# Nanobody mutations at a strand and helix surface of PqqD

## The covered surface

The nanobody covers a surface of PqqD where an exposed β-strand runs beside a group of helices. The strand offers backbone hydrogen bonds, while the helices present largely nonpolar side chains. The target is coenzyme PQQ synthesis protein D from Eubacteriales. Every structure and binding effect described here is a prediction from computation, not a measurement.

Target sequence: MKRKEGFVSHTIGDKNYIVAVGDKSEQYNCVITCNGTAFYLWEILKEDCSEEQLVDALLKEYEVSEEQAQKGVANTLDILRKNHLLDE

Starting nanobody: QVQLQESGGGLVQAGGSLRLSCAVSGSDFPIYLGGWYRQAPGKQREFVASILLDGSTYYRDSVKGRFTISRDNAKNTVYLQMNSLKPEDTAVYYCNAEFEVDGPWSFTFSYWGQGTQVTVSS

Predicted complex (target, then binder):
């Protein structure tokens, strides 16, 4: 799985902005902001990866339990899937 | 896909009333912040009114007392009641809807409608 192409990101202070460009800007008439933990997963999803790889990345980067990492990844993927931001 | 469908625009004489609606479809989340903006020819887009999930409202000074923003959470719809319309209210009115997914992994999605024309004649 991988995030959809056609987005650029920019960090200003403690906010991370994700904006559609090109053809996607006509399809996604929205501006997305997210926190650092959500943005970390978004940036990993630039490349094709598995849910297991995302969980492992969270465990390496943050002091969280495996259960917390699994729930965080599942929830993030559900949000992205429901908003049509994910290529599977 | 989230879609914003604006309606209720049109031509009205000064002193008249219009009610704008912005129906949001395709979201699994309630509207956190609903709002209306307007843009007249040759001018910048300007804020008109907004309403939060908790019902708090905010208005541009020039429309206070004439315009009322409201929401129907069951229909995921935001309304703008415009009374005592003036020629200077003539503009394209845009709906804005923000959806917040709070938590340790949080996102905010801000969507815009395509606009509806409001024309107030003398």
């Amino acid at each position: 799985m991988k995030r959809k192409e056609g987005f650029v990101s920019h960090t200003i202070g403690d906010k991370n902005y994700i904006v559609a460009v090109g053809d996607k800007s006509e399809q996604y008439n929205c501006v997305i902001t997210c926190n650092g933990t959500a943005f970390y997963l978004w940036e990993i999803l630039k490349e094709d990866c598995s849910e297991e790889q995302l969980v492992d990345a969270l465990l390496k980067e943050y002091e969280v339990s495996e259960e917390q990492a699994q729930k965080g990844v599942a929830n993030t993927l559900d949000i992205l899937r429901k908003n049509h931001l994910l290529d599977e | 896909q989230v879609q914003l469908q604006e309606s209720g625009g049109g031509l009205v004489q000064a002193g008249g009333s219009l009610r704008l609606s912005c129906a949001v479809s395709g979201s699994d989340f309630p509207i956190y912040l609903g709002g209306w903006y307007r843009q007249a020819p040759g001018k910048q887009r300007e804020f008109v009114a907004s309403i939060l999930l908790d019902g708090s409202t905010y208005y541009r000074d020039s429309v206070k007392g004439r315009f009322t923003i409201s929401r129907d959470n069951a229909k995921n719809t935001v309304y703008l009641q415009m009374n005592s319309l003036k020629p200077e209210d003539t503009a394209v009115y845009y709906c804005n809807a923000e959806f917040e997914v709070d938590g340790p992994w949080s996102f905010t999605f801000s969507y815009w409608g395509q606009g509806t024309q409001v024309t107030v004649s003398s």

Residues are numbered sequentially along each chain, without an antibody numbering scheme. At the start, the nanobody's CDR3 loop pairs with the target backbone at Asn29, Val31, Thr33 and Asn35, and its Trp105, Phe107 and Phe109 lie against the adjoining helices. All mutations are in the nanobody. Each design is made from, and compared with, the template, meaning the best design up to that point.

## CDR3 along the strand and helices

Design 1 combines Pro104Asn, Ser110Gly and Tyr111Asn and is predicted to bind far worse. In the template, the Pro104 backbone hydrogen-bonds to target Asn35 and Thr37, Ser110 pairs with target Val31, and Tyr111 rests on target Cys30. The variant cannot be placed on the target with confidence. Losing proline, gaining glycine and removing an aromatic ring may together loosen the loop.

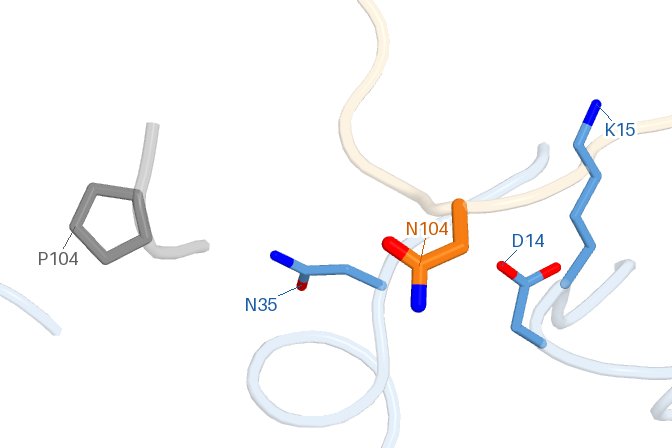
Pro104Asn near target Asp14, Lys15 and Asn35, with the variant laid onto the earlier pose; close-ups show the old side chain in gray, the new one in orange and target residues in blue. The close-ups each come from a single predicted structure, whose polar contacts are dashed; the text counts only contacts that most of the models share.

Design 2 carries Trp105Phe, which is predicted to be strongly beneficial. Phenylalanine keeps the tryptophan's contacts with target Thr37, Ala38, Leu58 and Gly72 and also reaches Leu41. Nanobody Phe109 gains contact with target Cys30. The smaller, wholly nonpolar ring probably seats more easily between the helices. This design becomes the template.

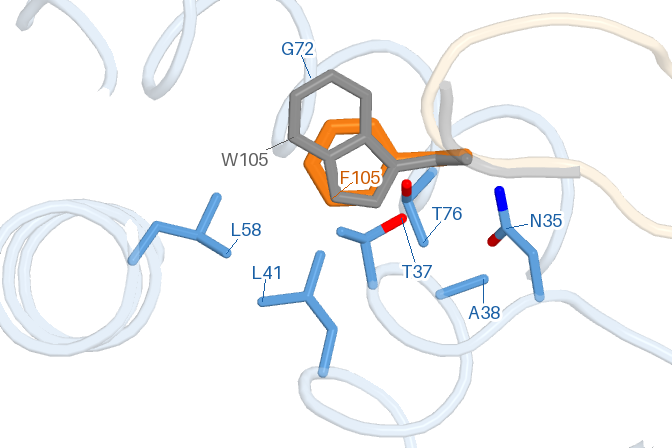
Trp105Phe among target Thr37, Ala38, Leu41, Leu58 and Gly72.

Design 3, with Pro104Asn, Thr108Glu and Tyr111Phe, is predicted to bind much worse. The pose shifts, and neither Asn104 nor Glu108 keeps its predecessor's backbone hydrogen bonds, to target Asn35 and Thr37 or to Thr33, respectively. Phe111 touches target Cys30, Ile32 and Asn83 but lacks the tyrosine's hydrogen bond to Asn83. Nanobody Phe105 also leaves target Ala38, Leu41 and Gly72. New contacts at the nanobody's N-terminus apparently cannot offset the displaced loop.

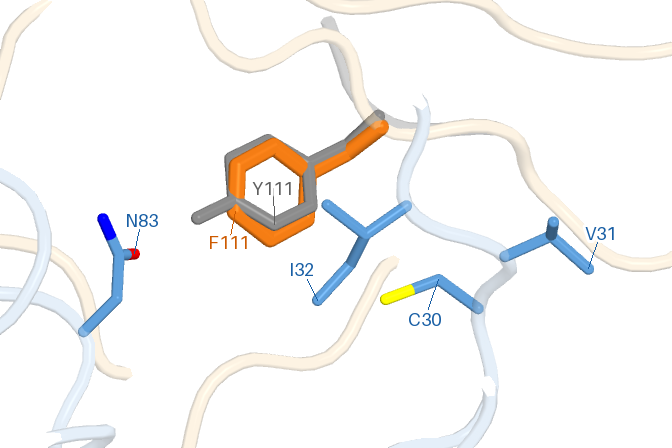
Tyr111Phe beside target Cys30, Ile32 and Asn83, with the old nanobody laid onto the new pose.

In design 4, Phe105Arg and Phe109Ile are together predicted to be strongly deleterious. No reliable pose emerges. The template's rings cover the target's Leu41 and Leu58 site and its Ile32 and Ile79 site. Placing a charge in the first and a smaller, branched side chain in the second plausibly weakens both.

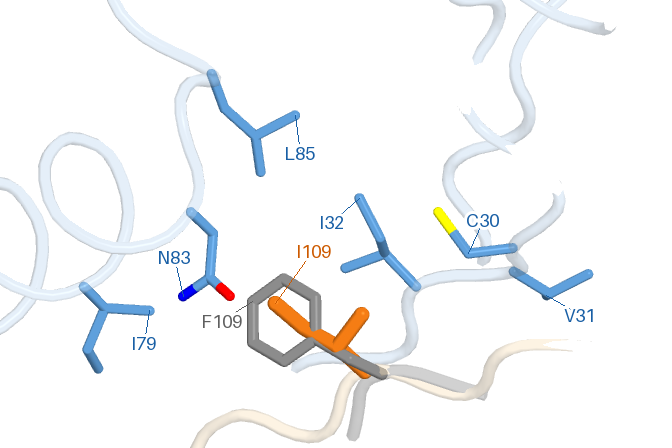
Phe109Ile near target Cys30, Ile32, Ile79, Asn83 and Leu85.

## The central pocket and the surrounding loops

Design 5 introduces Leu52Tyr and Phe107Trp and is predicted to bind better. Position 52, in CDR2, has no stable target contact before or after. Trp107 retains the phenylalanine's contacts with target Cys34, Ala38, Thr76, Ile79 and Leu80, extends to Ile32 and Trp42, and hydrogen-bonds to Thr76. An indole offers both a broad surface and an NH donor, which seems to suit this pocket, although the two mutations are not separated here. In CDR1, Gly26 and Phe29 newly engage target His84 and Lys82, respectively. Both mutations enter the template.

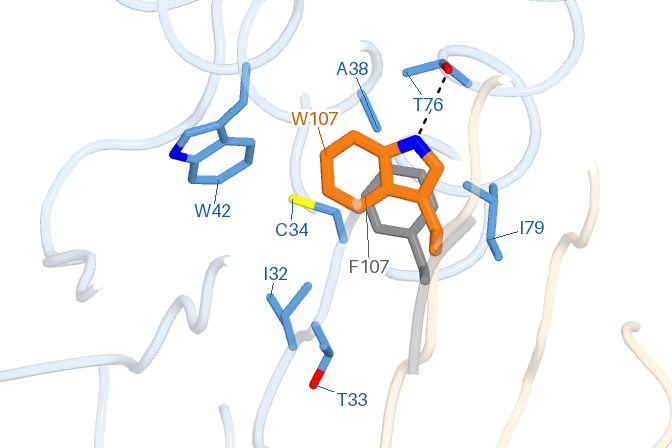
Phe107Trp among target Ile32, Cys34, Ala38, Trp42, Thr76 and Ile79.

For design 6, which has Phe29Tyr, Phe105Val and Ser106Ile, the prediction is worse binding. Tyr29 trades packing on target Ile79 and Lys82 for a hydrogen bond to Asp78. Val105 touches target Ala38 but falls short of Leu58, while Ile106 preserves the backbone bonds to target Asn35. Framework Trp112 loses its backbone pairing with target Asn29. The lost packing and pairing may outweigh a new salt bridge from nanobody Asp28 to target Lys82.

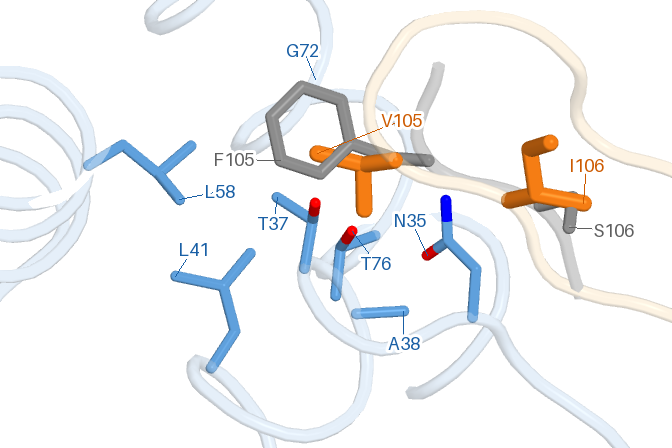
Phe105Val and Ser106Ile near target Asn35, Thr37, Leu41, Leu58 and Gly72.

Ser56Thr, in design 7, is predicted to be neutral. Neither side chain at this CDR2 position makes a lasting contact with the target, so the added methyl group has little evident role. The template is unchanged.

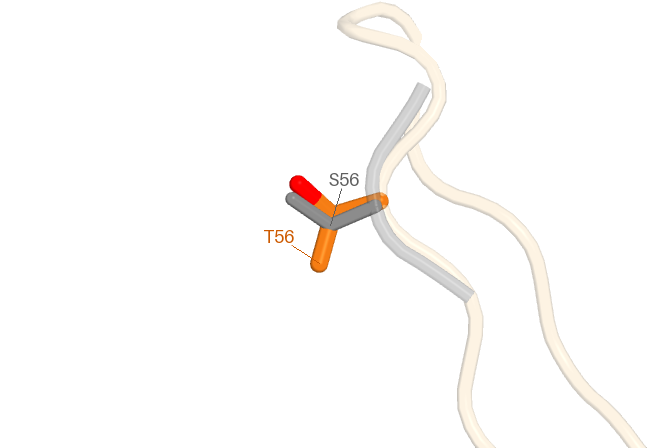
Ser56Thr, with no target residue close enough to be drawn.

Design 8 joins Val101Gln, Pro104Ser and Phe105Leu, a combination predicted to be deleterious. Gln101 still lies on target Ile79, as the valine does. Ser104 and Leu105, however, lose all stable target contact, and nanobody Ser106 gives up a hydrogen bond to target Asn35. The tip of CDR3 appears to lift away once its proline and aromatic ring are both gone.

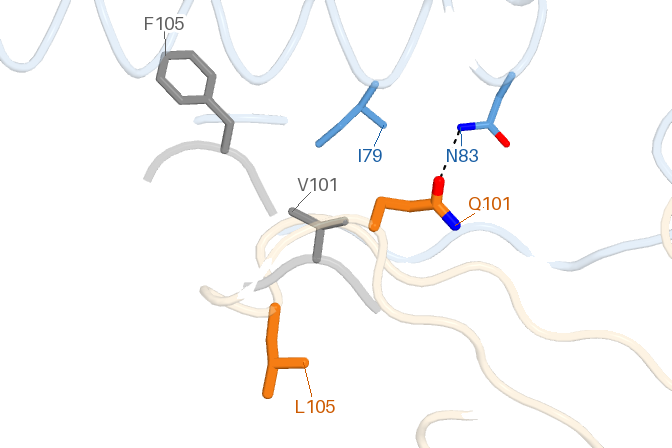
Phe105Leu and Val101Gln with target Ile79 and Asn83, the old nanobody laid onto the new pose.

## The face around target Ile32 and Ile79

Design 9 pairs Glu100Gln with Phe109Tyr and is predicted to bind far worse. Glu100 only grazes target Ile79, and Gln100 has no consistent contact. Tyr109 remains on target Ile32 and Ile79 but loses the phenylalanine's packing on Asn83 and Leu85. Its hydroxyl may be hard to accommodate in this mostly nonpolar site, though a contribution from position 100 cannot be excluded.

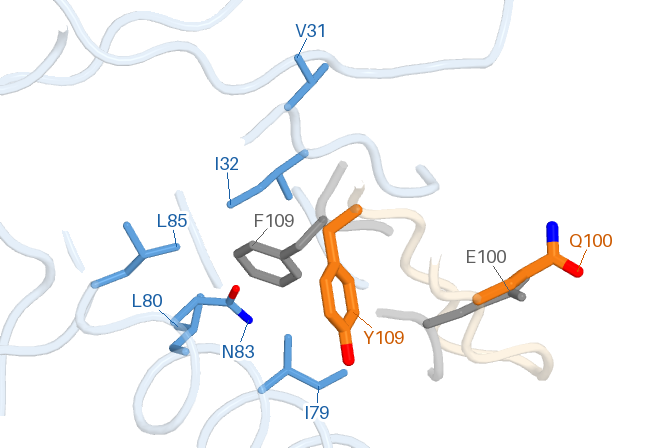
Phe109Tyr and Glu100Gln with target Ile32, Ile79, Asn83 and Leu85.

Trp107Tyr, the sole mutation in design 10, is predicted to be deleterious. Tyrosine keeps target Cys34, Ala38, Ile79 and Leu80 but loses Ile32, Trp42 and Thr76, including the hydrogen bond. An aromatic ring with a polar group thus seems insufficient, and the size of the indole and the placement of its donor probably matter.

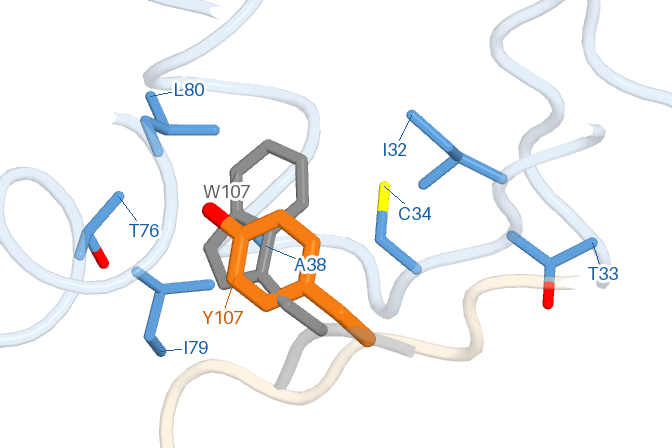
Trp107Tyr among target Ile32, Cys34, Ala38, Thr76, Ile79 and Leu80.

With Gly103Asn and Phe109Leu, design 11 is predicted to bind much worse. Position 103 loses a marginal contact with target Asn35. Leu109 keeps target Ile32, Ile79 and Asn83 but no longer reaches Leu85. These small contact changes do not fully explain so large an effect. Leucine may fill the site poorly, or the turn may depend on glycine's backbone freedom.

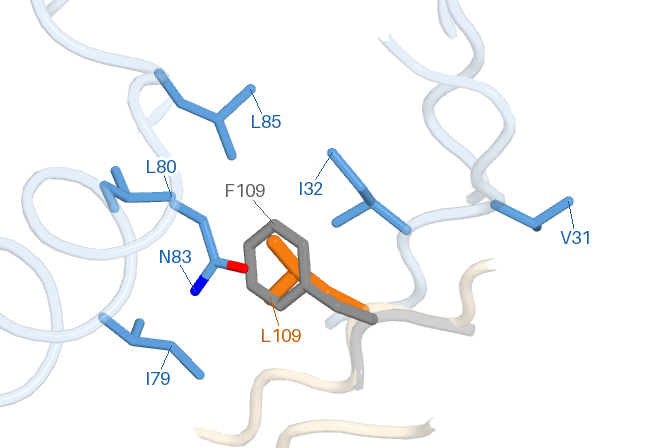
Phe109Leu near target Ile32, Ile79, Asn83 and Leu85.

## The aromatic side of CDR3 and the strand edge

Design 12 contains Tyr32Asp, Ser110Glu and Tyr111Trp, which together are predicted to be beneficial. Nanobody position 32 stays clear of the target, and Glu110 maintains the serine's backbone pairing with target Val31. Trp111 keeps the contact with target Cys30 and the hydrogen bond to Asn83, while exchanging packing on Asn83 for packing on Tyr28. Nanobody Gln1 also gains target Tyr28, and Phe109 gains Cys30. Wider coverage of this end of the strand is a plausible cause, but no single mutation can be credited. All three are carried into the template.

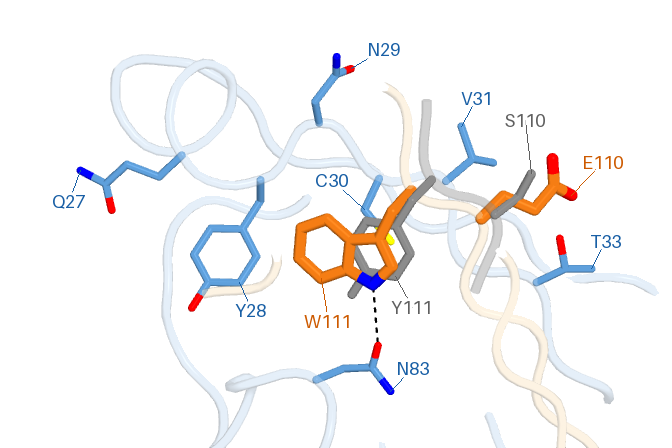
Tyr111Trp and Ser110Glu beside target Tyr28, Cys30, Val31 and Asn83.

Design 13, bearing Asp32Tyr, Phe109Pro and Trp111Tyr, is predicted to bind far worse. Its position on the target is too uncertain to assign contacts. The tyrosines restore residues that an earlier template accommodates, so suspicion falls on the proline, which removes the ring lying across target Cys30, Ile32, Ile79, Asn83 and Leu85.

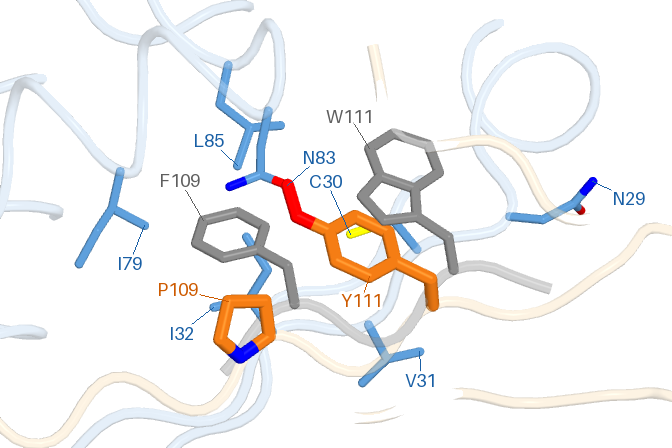
Phe109Pro and Trp111Tyr near target Cys30, Ile32, Ile79, Asn83 and Leu85.

The mutations of design 14, Phe105Ser, Phe109Trp and Glu110Arg, are jointly predicted to be deleterious. Ser105 abandons the nonpolar site at target Leu41 and Leu58 and instead hydrogen-bonds to Asn75 and Thr76. Trp109 loses target Ile79, while Arg110 keeps the backbone pairing with target Val31 despite the reversed charge. The new polar bonds seem a poor exchange for the lost packing.

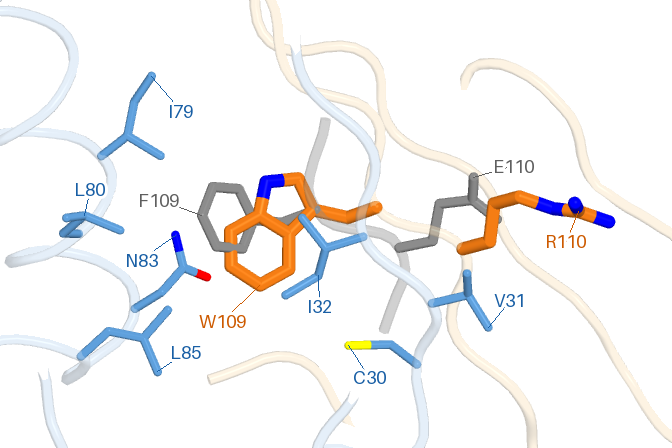
Phe109Trp and Glu110Arg near target Cys30, Val31, Ile32, Ile79 and Leu85.

Design 15 combines Phe105Trp, Trp107Phe and Trp111Tyr and is predicted to bind much worse. Phe107 loses target Ile32, Trp42 and the hydrogen bond to Thr76, and Tyr111 loses target Tyr28. Trp105 actually touches more of the target than phenylalanine does, adding Ala38, Val64 and Gln68. Read alongside design 2, this suggests that fit matters more than spread at position 105.

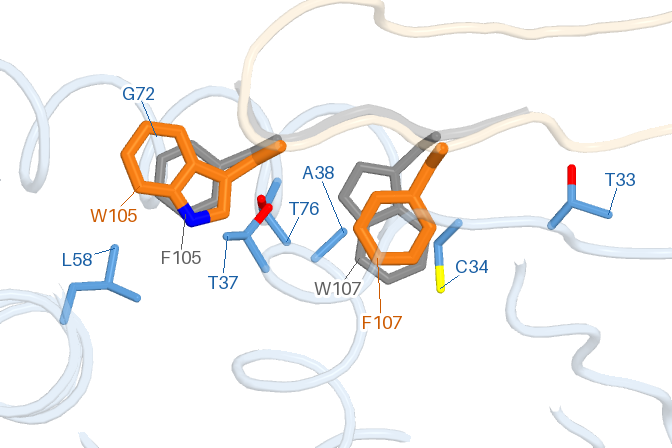
Trp107Phe and Phe105Trp among target Cys34, Thr37, Ala38, Leu58, Gly72 and Thr76.

Design 16 carries only Phe109Pro, which is predicted to be strongly deleterious. Proline touches target Asn83 but none of the phenylalanine's other partners, Cys30, Ile32, Ile79 and Leu85. It also restricts the backbone between the strand-pairing nanobody residues 108 and 110. This mutation alone could therefore account for the outcome of design 13.

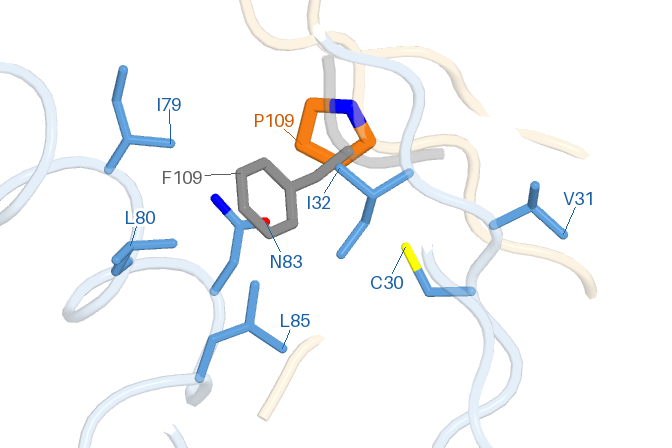
Phe109Pro with target Cys30, Ile32, Ile79, Asn83 and Leu85.

For Trp107Phe with Trp111Tyr, in design 17, the prediction is worse binding. Phe107 again gives up target Ile32, Trp42 and the Thr76 hydrogen bond. Tyr111 retains target Cys30 but loses Tyr28 and the bond to Asn83. The decline is milder than in design 15, which differs only by Phe105Trp, again favoring phenylalanine at that position.

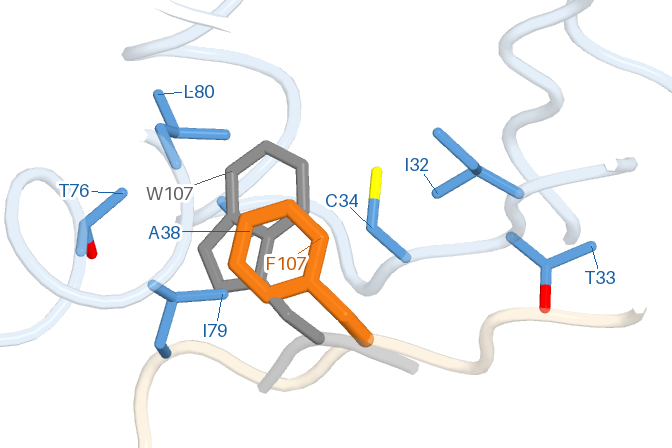
Trp107Phe among target Ile32, Cys34, Ala38, Thr76, Ile79 and Leu80.

## The interface as a whole

Design 12 is the best overall. It has a confidently modelled interface and is predicted to bind far better than the starting nanobody, from which it differs by Tyr32Asp, Leu52Tyr, Trp105Phe, Phe107Trp, Ser110Glu and Tyr111Trp.

Its sequence: QVQLQESGGGLVQAGGSLRLSCAVSGSDFPIDLGGWYRQAPGKQREFVASIYLDGSTYYRDSVKGRFTISRDNAKNTVYLQMNSLKPEDTAVYYCNAEFEVDGPFSWTFEWWGQGTQVTVSS

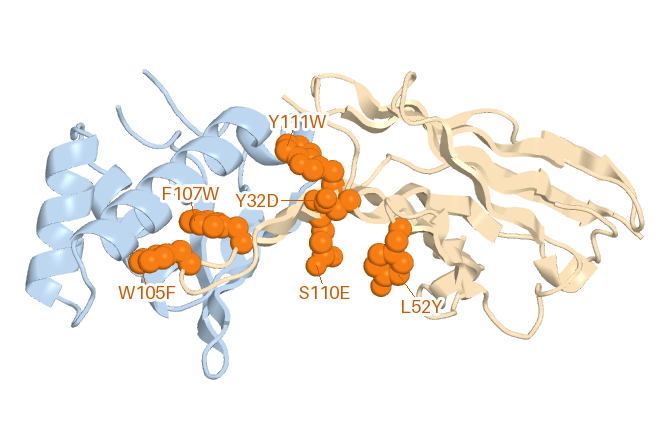
The whole final complex, with the target in pale blue, the nanobody in pale orange and side chains that differ from the start as orange spheres.

The predictions favor a binder that pairs with the target's exposed strand and sets an aromatic ring of suitable size into each neighboring site. Nanobody residues 106, 108, 110 and 112 supply the backbone pairing with target Asn35, Thr33, Val31 and Asn29. Position 105 favors phenylalanine against target Leu41 and Leu58. Position 107 favors tryptophan, which reaches target Ile32 and Trp42 and hydrogen-bonds to Thr76. Position 109 favors phenylalanine across target Ile32, Ile79 and Leu85. Tryptophan at 111, beside target Tyr28 and Cys30, is also favored, though it is only tested together with other mutations. Positions 32, 52 and 56 have no demonstrated role at the interface.

The clearest choices to avoid are tryptophan at 105, tyrosine at 107 and proline at 109. Designs with small, aliphatic or charged residues at 105, or with any tested replacement of Pro104 or Phe109, are also predicted to bind worse, although nearly all of that evidence comes from combined mutations.